User: The target is WD repeat-containing protein 47-like, from Archosauria.

Target sequence: MFFLLGSAVASVAVDPSGRLLATGQEDSSCMLYDIRGGRMVQSYHPHSSDVRSVRFSPGAHYLLTGSYDMKIKVTDLQGDLTKQLPIMVIGEHKDKVIQCRWHTQDLSFLSSSADRTVTLWTYNG

Starting minibinder: NSEAQGLPLSSWGSPNGIISLTESLDDEGKAVYRVEGPKNLTDEKVIKKYAAKLAKKILSDEELLEMFKELGEELFEPALEKMKEIVEEYEKQ

This is the structural model for those sequences.
């Protein structure tokens, strides 16, 4: 079931522990929900276009996002989730990012794009 | 290294390995598949070693292969064959 919060939800993820839910929206925003507390924690704008893929890291310390703005970003979830969240650009495609996934074994990510590529980004190259 | 998870983002730096599996069209409109690495590498032997190393990382990791299959869709089979060619060609040397 998709939940409208002022914009269409394009992607959703639940962290491995089942504590947090994240959504990505067509208005470029992401929302974080505390599932167990039954409340929205924050809404923020990591991208400048549709956020089509959201994925938690295995420990839920980070959120990986892929967007039609051609960028792949990671948001740090380790601090106070009600405050401004640190965000870093991991990589950029030449067209819309369609999907991105976090590797569980090391710091690596896979992404697909309308630029007709599938790309591995790794810190263990 | 899963231990990098939980560190502040400021400590990450930039990815040290990037490999893209690309579909393009030739002059006749037929699909052509290639592997691309960082643009700053110009030595053919270095490029081949780099591509083989990262292709091998994907081919030897069951989770990466499954993710690549899911994300690549129709790209997967041609890209898989290309990655195998790159590794085999490098190891023949």
């Amino acid at each position: 079931m998709f939940f409208l919060l002022g914009s269409a939800v394009a992607s959703v993820a639940v962290d491995p522990s089942g504590r947090l839910l994240a959504t990505g929206q067509e208005d470029s925003s992401c929302m974080l929900y505390d599932i167990r507390g039954g409340r929205m924690v924050q809404s923020y704008h990591p991208h400048s276009s549709d956020v089509r893929s959201v994925r938690f890291s295995p420990g839920a310390h980070y959120l990986l996002t892929g967007s039609y703005d051609m960028k792949i970003k990671v948001t740090d979830l380790q601090g106070d989730l009600t405050k401004q969240l640190p965000i870093m650009v991991i990589g950029e495609h030449k067209d819309k990012v369609i999907q991105c996934r976090w590797h569980t074994q090391d710091l690596s990510f896979l992404s697909s794009s309308a630029d007709r590529t599938v790309t591995l980004w790794t810190y263990n190259g | 290294n899963s231990e990098a998870q939980g560190l502040p983002l400021s400590s990450w730096g930039s990815p040290n390995g990037i490999i893209s599996l690309t579909e393009s069209l030739d002059d006749e409109g037929k699909a052509v598949y290639r592997v691309e690495g960082p643009k700053n590498l110009t030595d053919e032997k270095v490029i081949k070693k780099y591509a083989a190393k990262l292709a091998k990382k994907i081919l030897s990791d069951e989770e990466l292969l499954e993710m690549f299959k899911e994300l690549g869709e129709e790209l997967f089979e041609p890209a898989l064959e290309k990655m195998k060619e790159i590794v085999e060609e490098y190891e023949k040397q």

All structures and binding effects here are computed, and only experiments could confirm them.

What happens in the first trial, S14T+I58P+L71M?

Model: It is predicted to destabilize the complex severely, leaving no reliable pose. In the starting design, binder Ser14 grazes target Tyr123, Ile58 rests on target Leu120, and Leu71 sits against target Gln99, Arg101 and Leu110 to Ser112. Proline may disrupt the helix at position 58, but no mutation is tested alone. The start remains the reference.

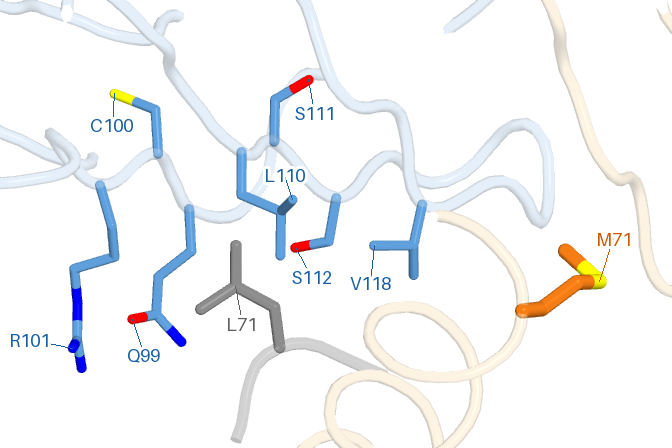
L71M, laid onto the earlier pose, near target Gln99, Arg101 and Leu110, with the old side chain gray, the new one orange and the target blue. In every panel, a dashed line is a polar contact in that particular model; a bond that most other predictions lack is treated as absent in the text.

User: What about I19V?

Model: It comes out behind in the prediction. Binder Ile19, in the first strand, pairs its backbone with target Leu120 and also packs against it. The shorter valine keeps only the pairing, so lost packing probably explains the cost in this pose.

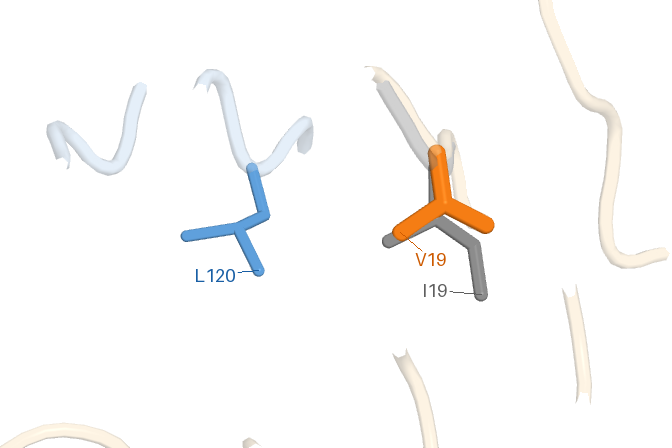
I19V beside target Leu120.

User: And E63M?

Model: Binding is predicted to weaken sharply. Glu63, in the binder's second helix, hydrogen-bonds to target His103 and Thr104, including the latter's backbone. Methionine cannot replace a carboxylate's bonds and only brushes Thr104.

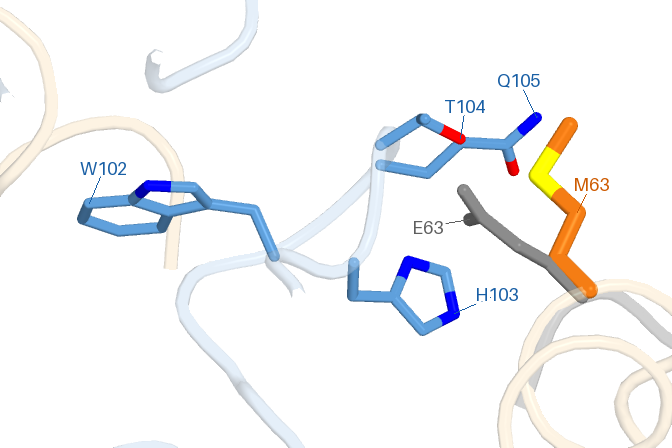
E63M near target His103 and Thr104.

User: How does D61R do?

Model: It falls far behind in the prediction. Binder Asp61, in the loop before that helix, hydrogen-bonds to target His103, whereas arginine finds no lasting partner. This site seems to suit a short acid better than a long, positive side chain.

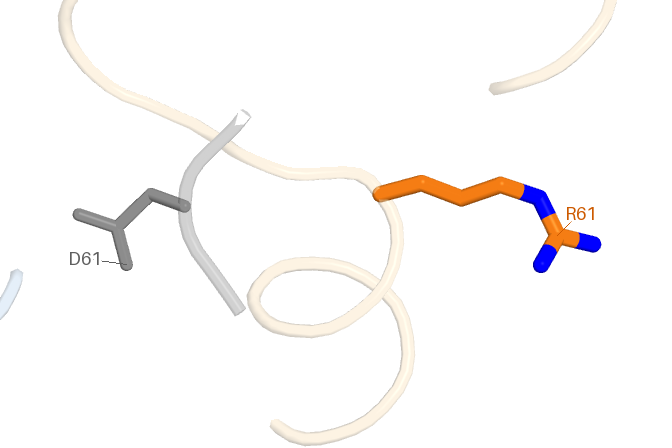
D61R, with the old binder laid onto the new pose and no target residue close enough to draw.

User: What does L71W do?

Model: It is predicted to destabilize the complex greatly. Tryptophan keeps most of binder Leu71's contacts, trading target Arg101 for Val118, but binder Leu9 and Trp12 lose some packing elsewhere. The large ring may disturb how the binder sits.

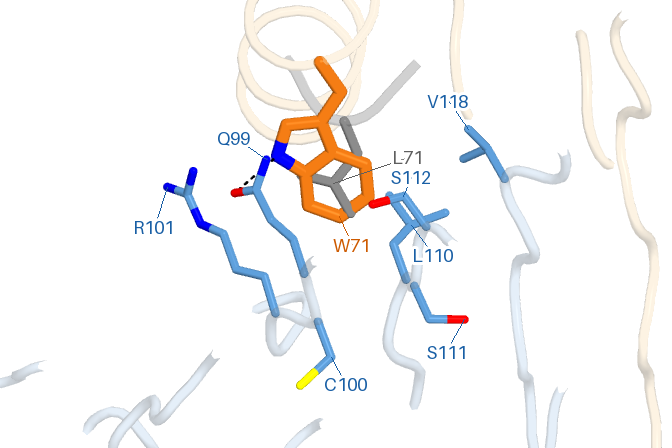
L71W among target Gln99, Arg101, Leu110 and Val118.

User: What about L9M+L21I+E63K?

Model: This is predicted to weaken binding greatly. Binder Met9 keeps leucine's contacts around target Tyr62, Val74 and Met88 and adds Pro86, while binder Ile21 still pairs with target Val118. Binder Lys63 loses the hydrogen bonds to target His103 and Thr104. That makes it the likely culprit, though it is not isolated.

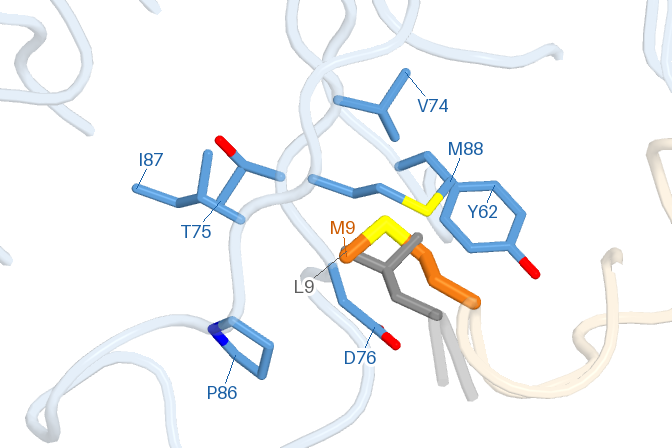
L9M near target Tyr62, Val74, Pro86 and Met88.

User: And L9E+W12Y+I18Y?

Model: The combination comes out behind in the prediction. Binder Glu9 leaves the largely hydrophobic patch that leucine occupied. Binder Trp12 lay among target Tyr62, Met88, Trp102, Tyr123 and their neighbors, but tyrosine retains only Met88. Binder Tyr18 keeps target Trp121 and adds Thr119, apparently too little to compensate.

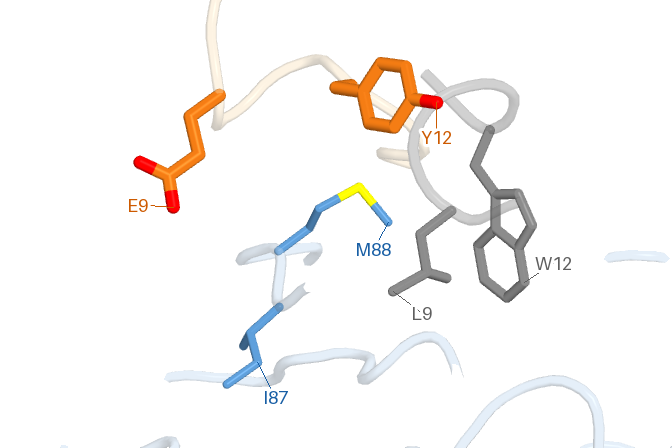
W12Y and L9E near target Ile87 and Met88, with the old binder laid onto the new pose.

User: How does N1R+W12Y+E63M fare?

Model: The prediction puts it far behind. Binder residue 1 skims the target before and after, and Tyr12 covers less than tryptophan, losing target Val74, Met88, Ile90 and Phe109. Binder Met63 again lacks the hydrogen bonds. E63M was very costly alone, so the others' share is unclear.

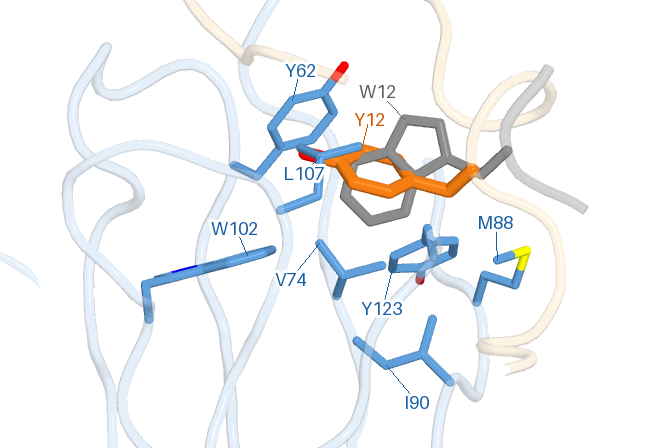
W12Y near target Tyr62, Trp102, Leu107 and Tyr123.

User: What about Q5F?

Model: It is predicted to weaken binding. Binder Gln5, in the N-terminal loop, hardly meets the target, while phenylalanine packs against target Pro58, Tyr62 and Leu107 and makes backbone bonds to His61 and Tyr62. Binder Gly13 loses its bond to target Tyr123, but the contacts do not clearly explain the result.

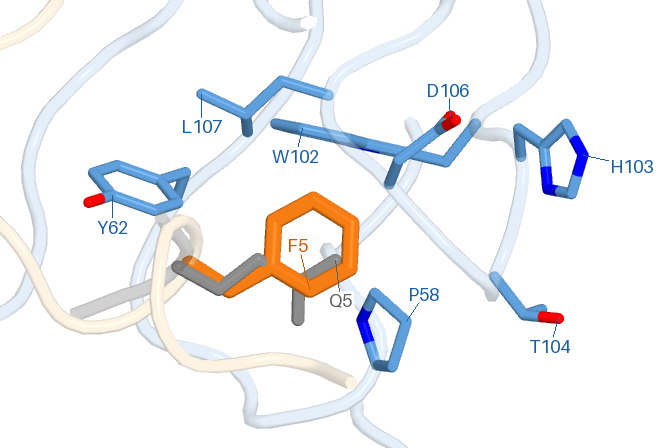
Q5F near target Pro58, Tyr62 and Leu107.

User: And S2L?

Model: It is predicted to stabilize the complex and becomes the reference. Binder Ser2 has no stable contact, whereas leucine packs against target Leu107, and binder Glu3 now reaches target Trp102. Covering hydrophobic surface plausibly outweighs the lost bond between binder Leu7 and target Gln78.

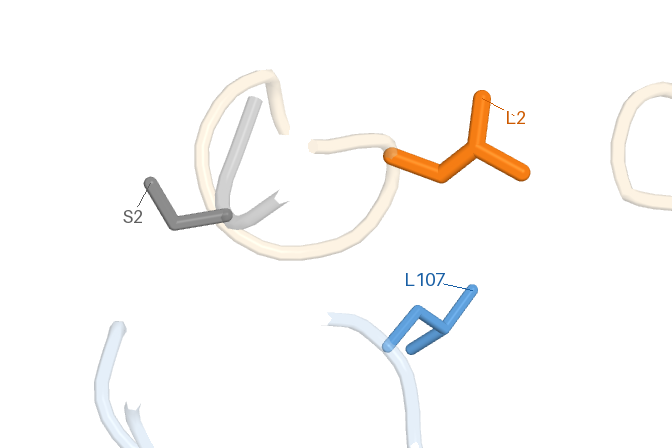
S2L beside target Leu107, with the old binder laid onto the new pose.

User: What does N1S+L7I+P15E do?

Model: Predicted binding is about unchanged, so the reference stays. Binder Ile7 keeps the backbone bond to target Tyr62. Binder Ser1 loosens contact with target Asp106, and Glu15 gives up proline's packing on target Tyr123. New contacts from binder Glu3 to target Gly59 and His61 may offset this.

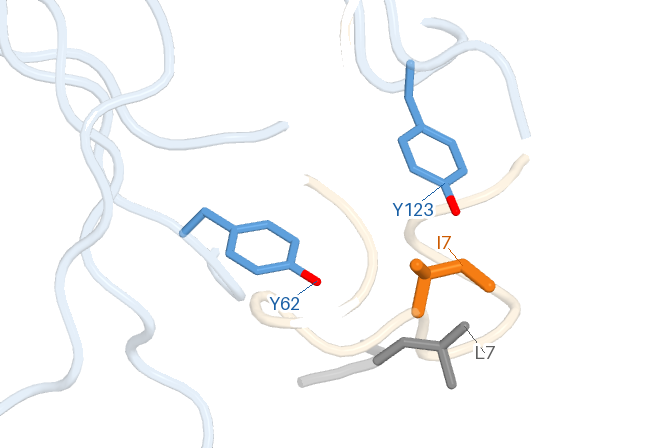
L7I near target Tyr62 and Tyr123.

User: How about E63I?

Model: It is predicted to destabilize the complex markedly. Binder Ile63 packs against target His103 and Gln105 but makes none of glutamate's hydrogen bonds. Packing seems a poor substitute here.

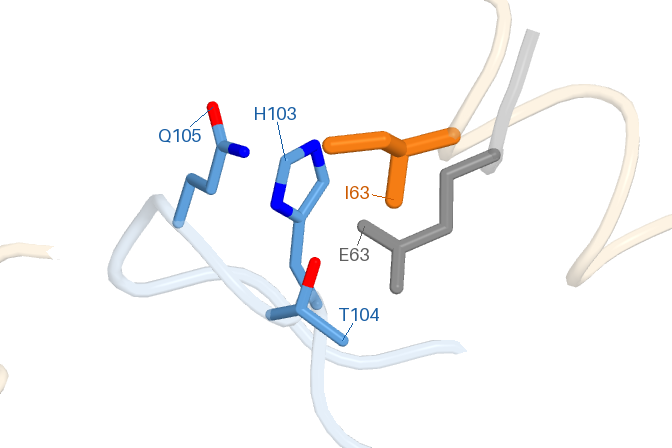
E63I near target His103, Thr104 and Gln105.

User: And I18R?

Model: It comes out far behind in the prediction. Either side chain at this binder strand position lies against target Trp121, so that contact does not explain the drop. Some N-terminal contacts vanish, and a branched hydrophobic residue may support the strand better.

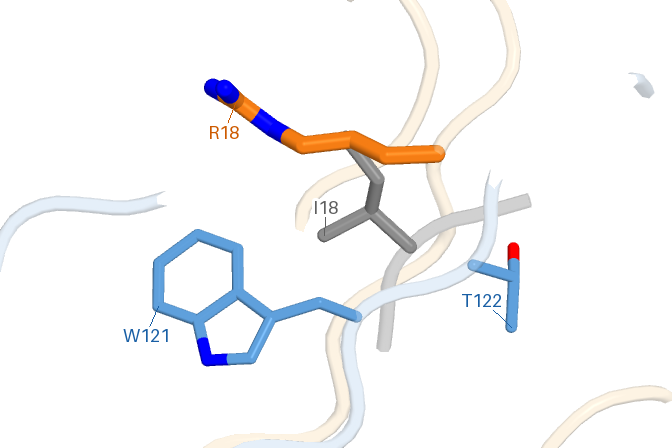
I18R near target Trp121 and Thr122, with the old binder laid onto the new pose.

User: What about E63A?

Model: Binding is predicted to weaken greatly. Binder Ala63 no longer holds target His103 or Thr104. Since small, large and branched replacements all fare badly, the missing carboxylate is the likely common cause.

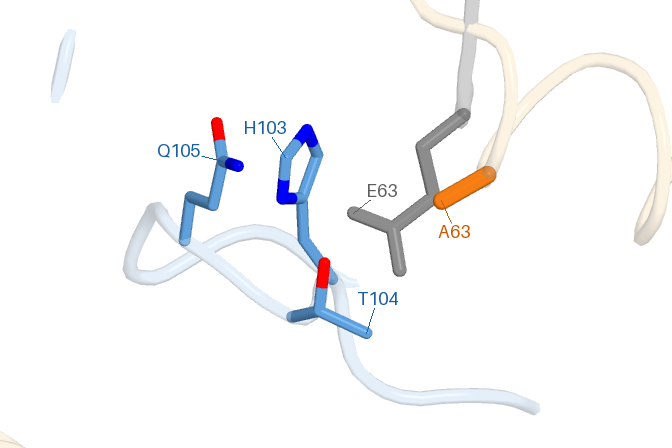
E63A near target His103 and Thr104.

User: How does E3M+W12V+S20T do?

Model: It comes out about level in the prediction and is not kept. Binder Val12 retains only target Leu107. Binder Met3 loses hydrogen bonds to target Ser57 and Gly59 but packs on Tyr62, Trp102 and Leu107, perhaps partly replacing the tryptophan. Binder Thr20 trades a hydrogen bond to target Thr119 for packing on Trp121.

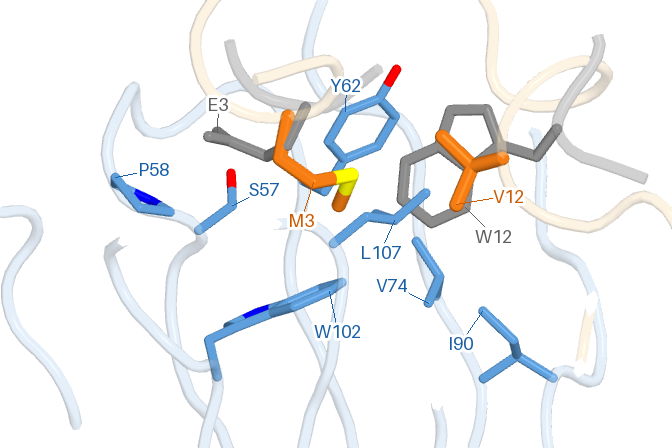
E3M and W12V near target Tyr62, Trp102 and Leu107.

User: And L7K+N16D+I19V?

Model: This is predicted to strengthen binding and becomes the reference. Binder Lys7 adds a backbone bond to target Gln78, while Asp16 loses asparagine's bonds to target Thr122 through Gly125. Binder Val19 pairs with target Thr122 instead of Leu120 and packs on Asn124, so the strand has slid by two residues. That new setting may explain why valine, costly alone, is accepted here, but no single mutation can take the credit.

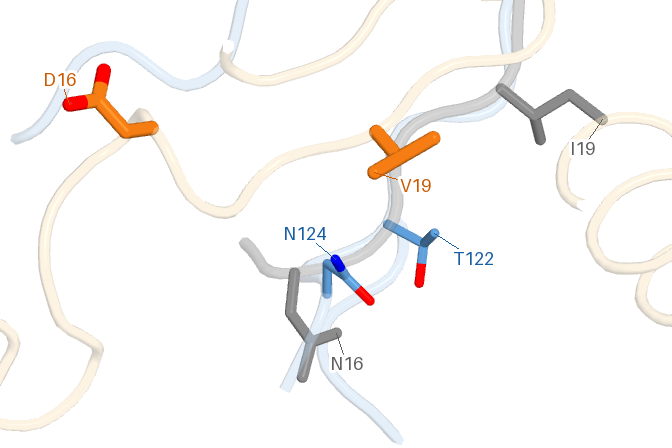
I19V and N16D near target Thr122 and Asn124, with the old binder laid onto the new pose.

User: What does P8L do?

Model: It is predicted to destabilize the complex severely. Binder Pro8 only grazes target Asp76 and Gln78, yet with leucine the pose shifts and binder Lys7 loses its bonds to target Tyr62 and Gln78. Proline's rigidity probably shapes this loop.

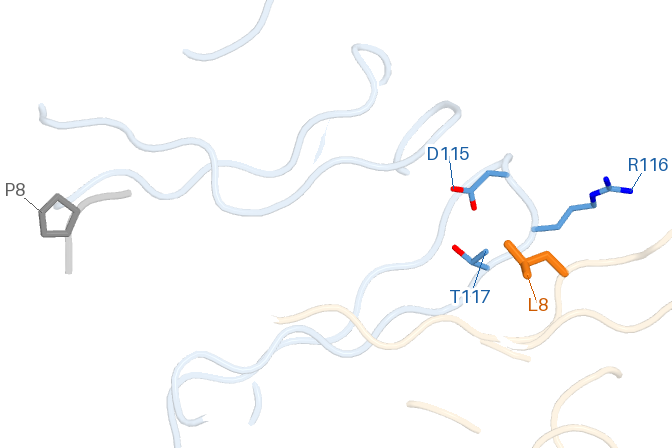
P8L near target Asp115, Arg116 and Thr117, with the old binder laid onto the new pose.

User: And L21H?

Model: It comes out behind in the prediction. Binder His21 keeps leucine's backbone pairing, now with target Leu120, while binder Leu9 loses target Tyr62. The local contacts leave the drop unexplained.

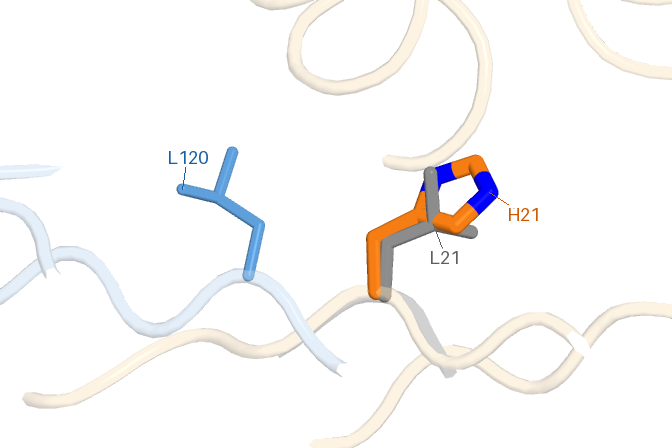
L21H beside target Leu120.

User: Which design is best overall, and what does this target want?

Model: The best carries S2L+L7K+N16D+I19V and comes out far ahead of the start in the prediction, with a confidently modelled interface.

Final sequence: NLEAQGKPLSSWGSPDGIVSLTESLDDEGKAVYRVEGPKNLTDEKVIKKYAAKLAKKILSDEELLEMFKELGEELFEPALEKMKEIVEEYEKQ

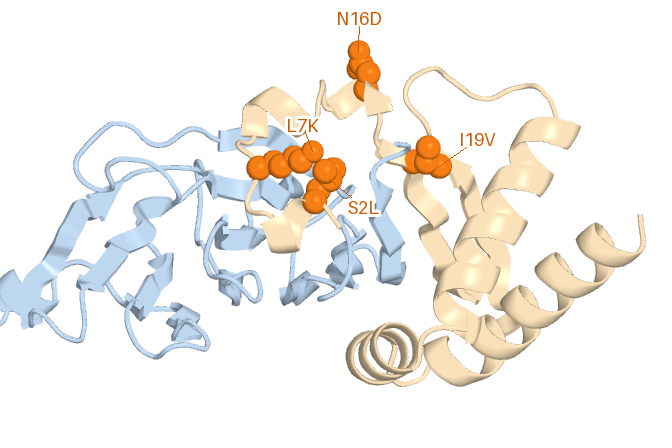
The final complex, with the target pale blue, the binder pale orange and the changed side chains as orange spheres.

The predictions favor acids at binder positions 61 and 63, both bonding to target His103 and Glu63 also to Thr104. They favor leucine over tryptophan at binder position 71, against target Leu110 and its neighbors. The binder's strand pairs with target Val118, Leu120 and Thr122, and does better with hydrophobic Ile18 and Leu21 than with arginine and histidine.

In the binder's N-terminal loop, the predictions favor Leu2 against target Leu107, a rigid Pro8, and hydrophobic residues at 9 and 12 around target Tyr62, Val74 and Met88, although Trp12 can be replaced alongside other mutations. They argue against removing either acid, adding bulky rings at binder positions 5 or 71 and, less certainly, placing charge at 9 or proline at 58.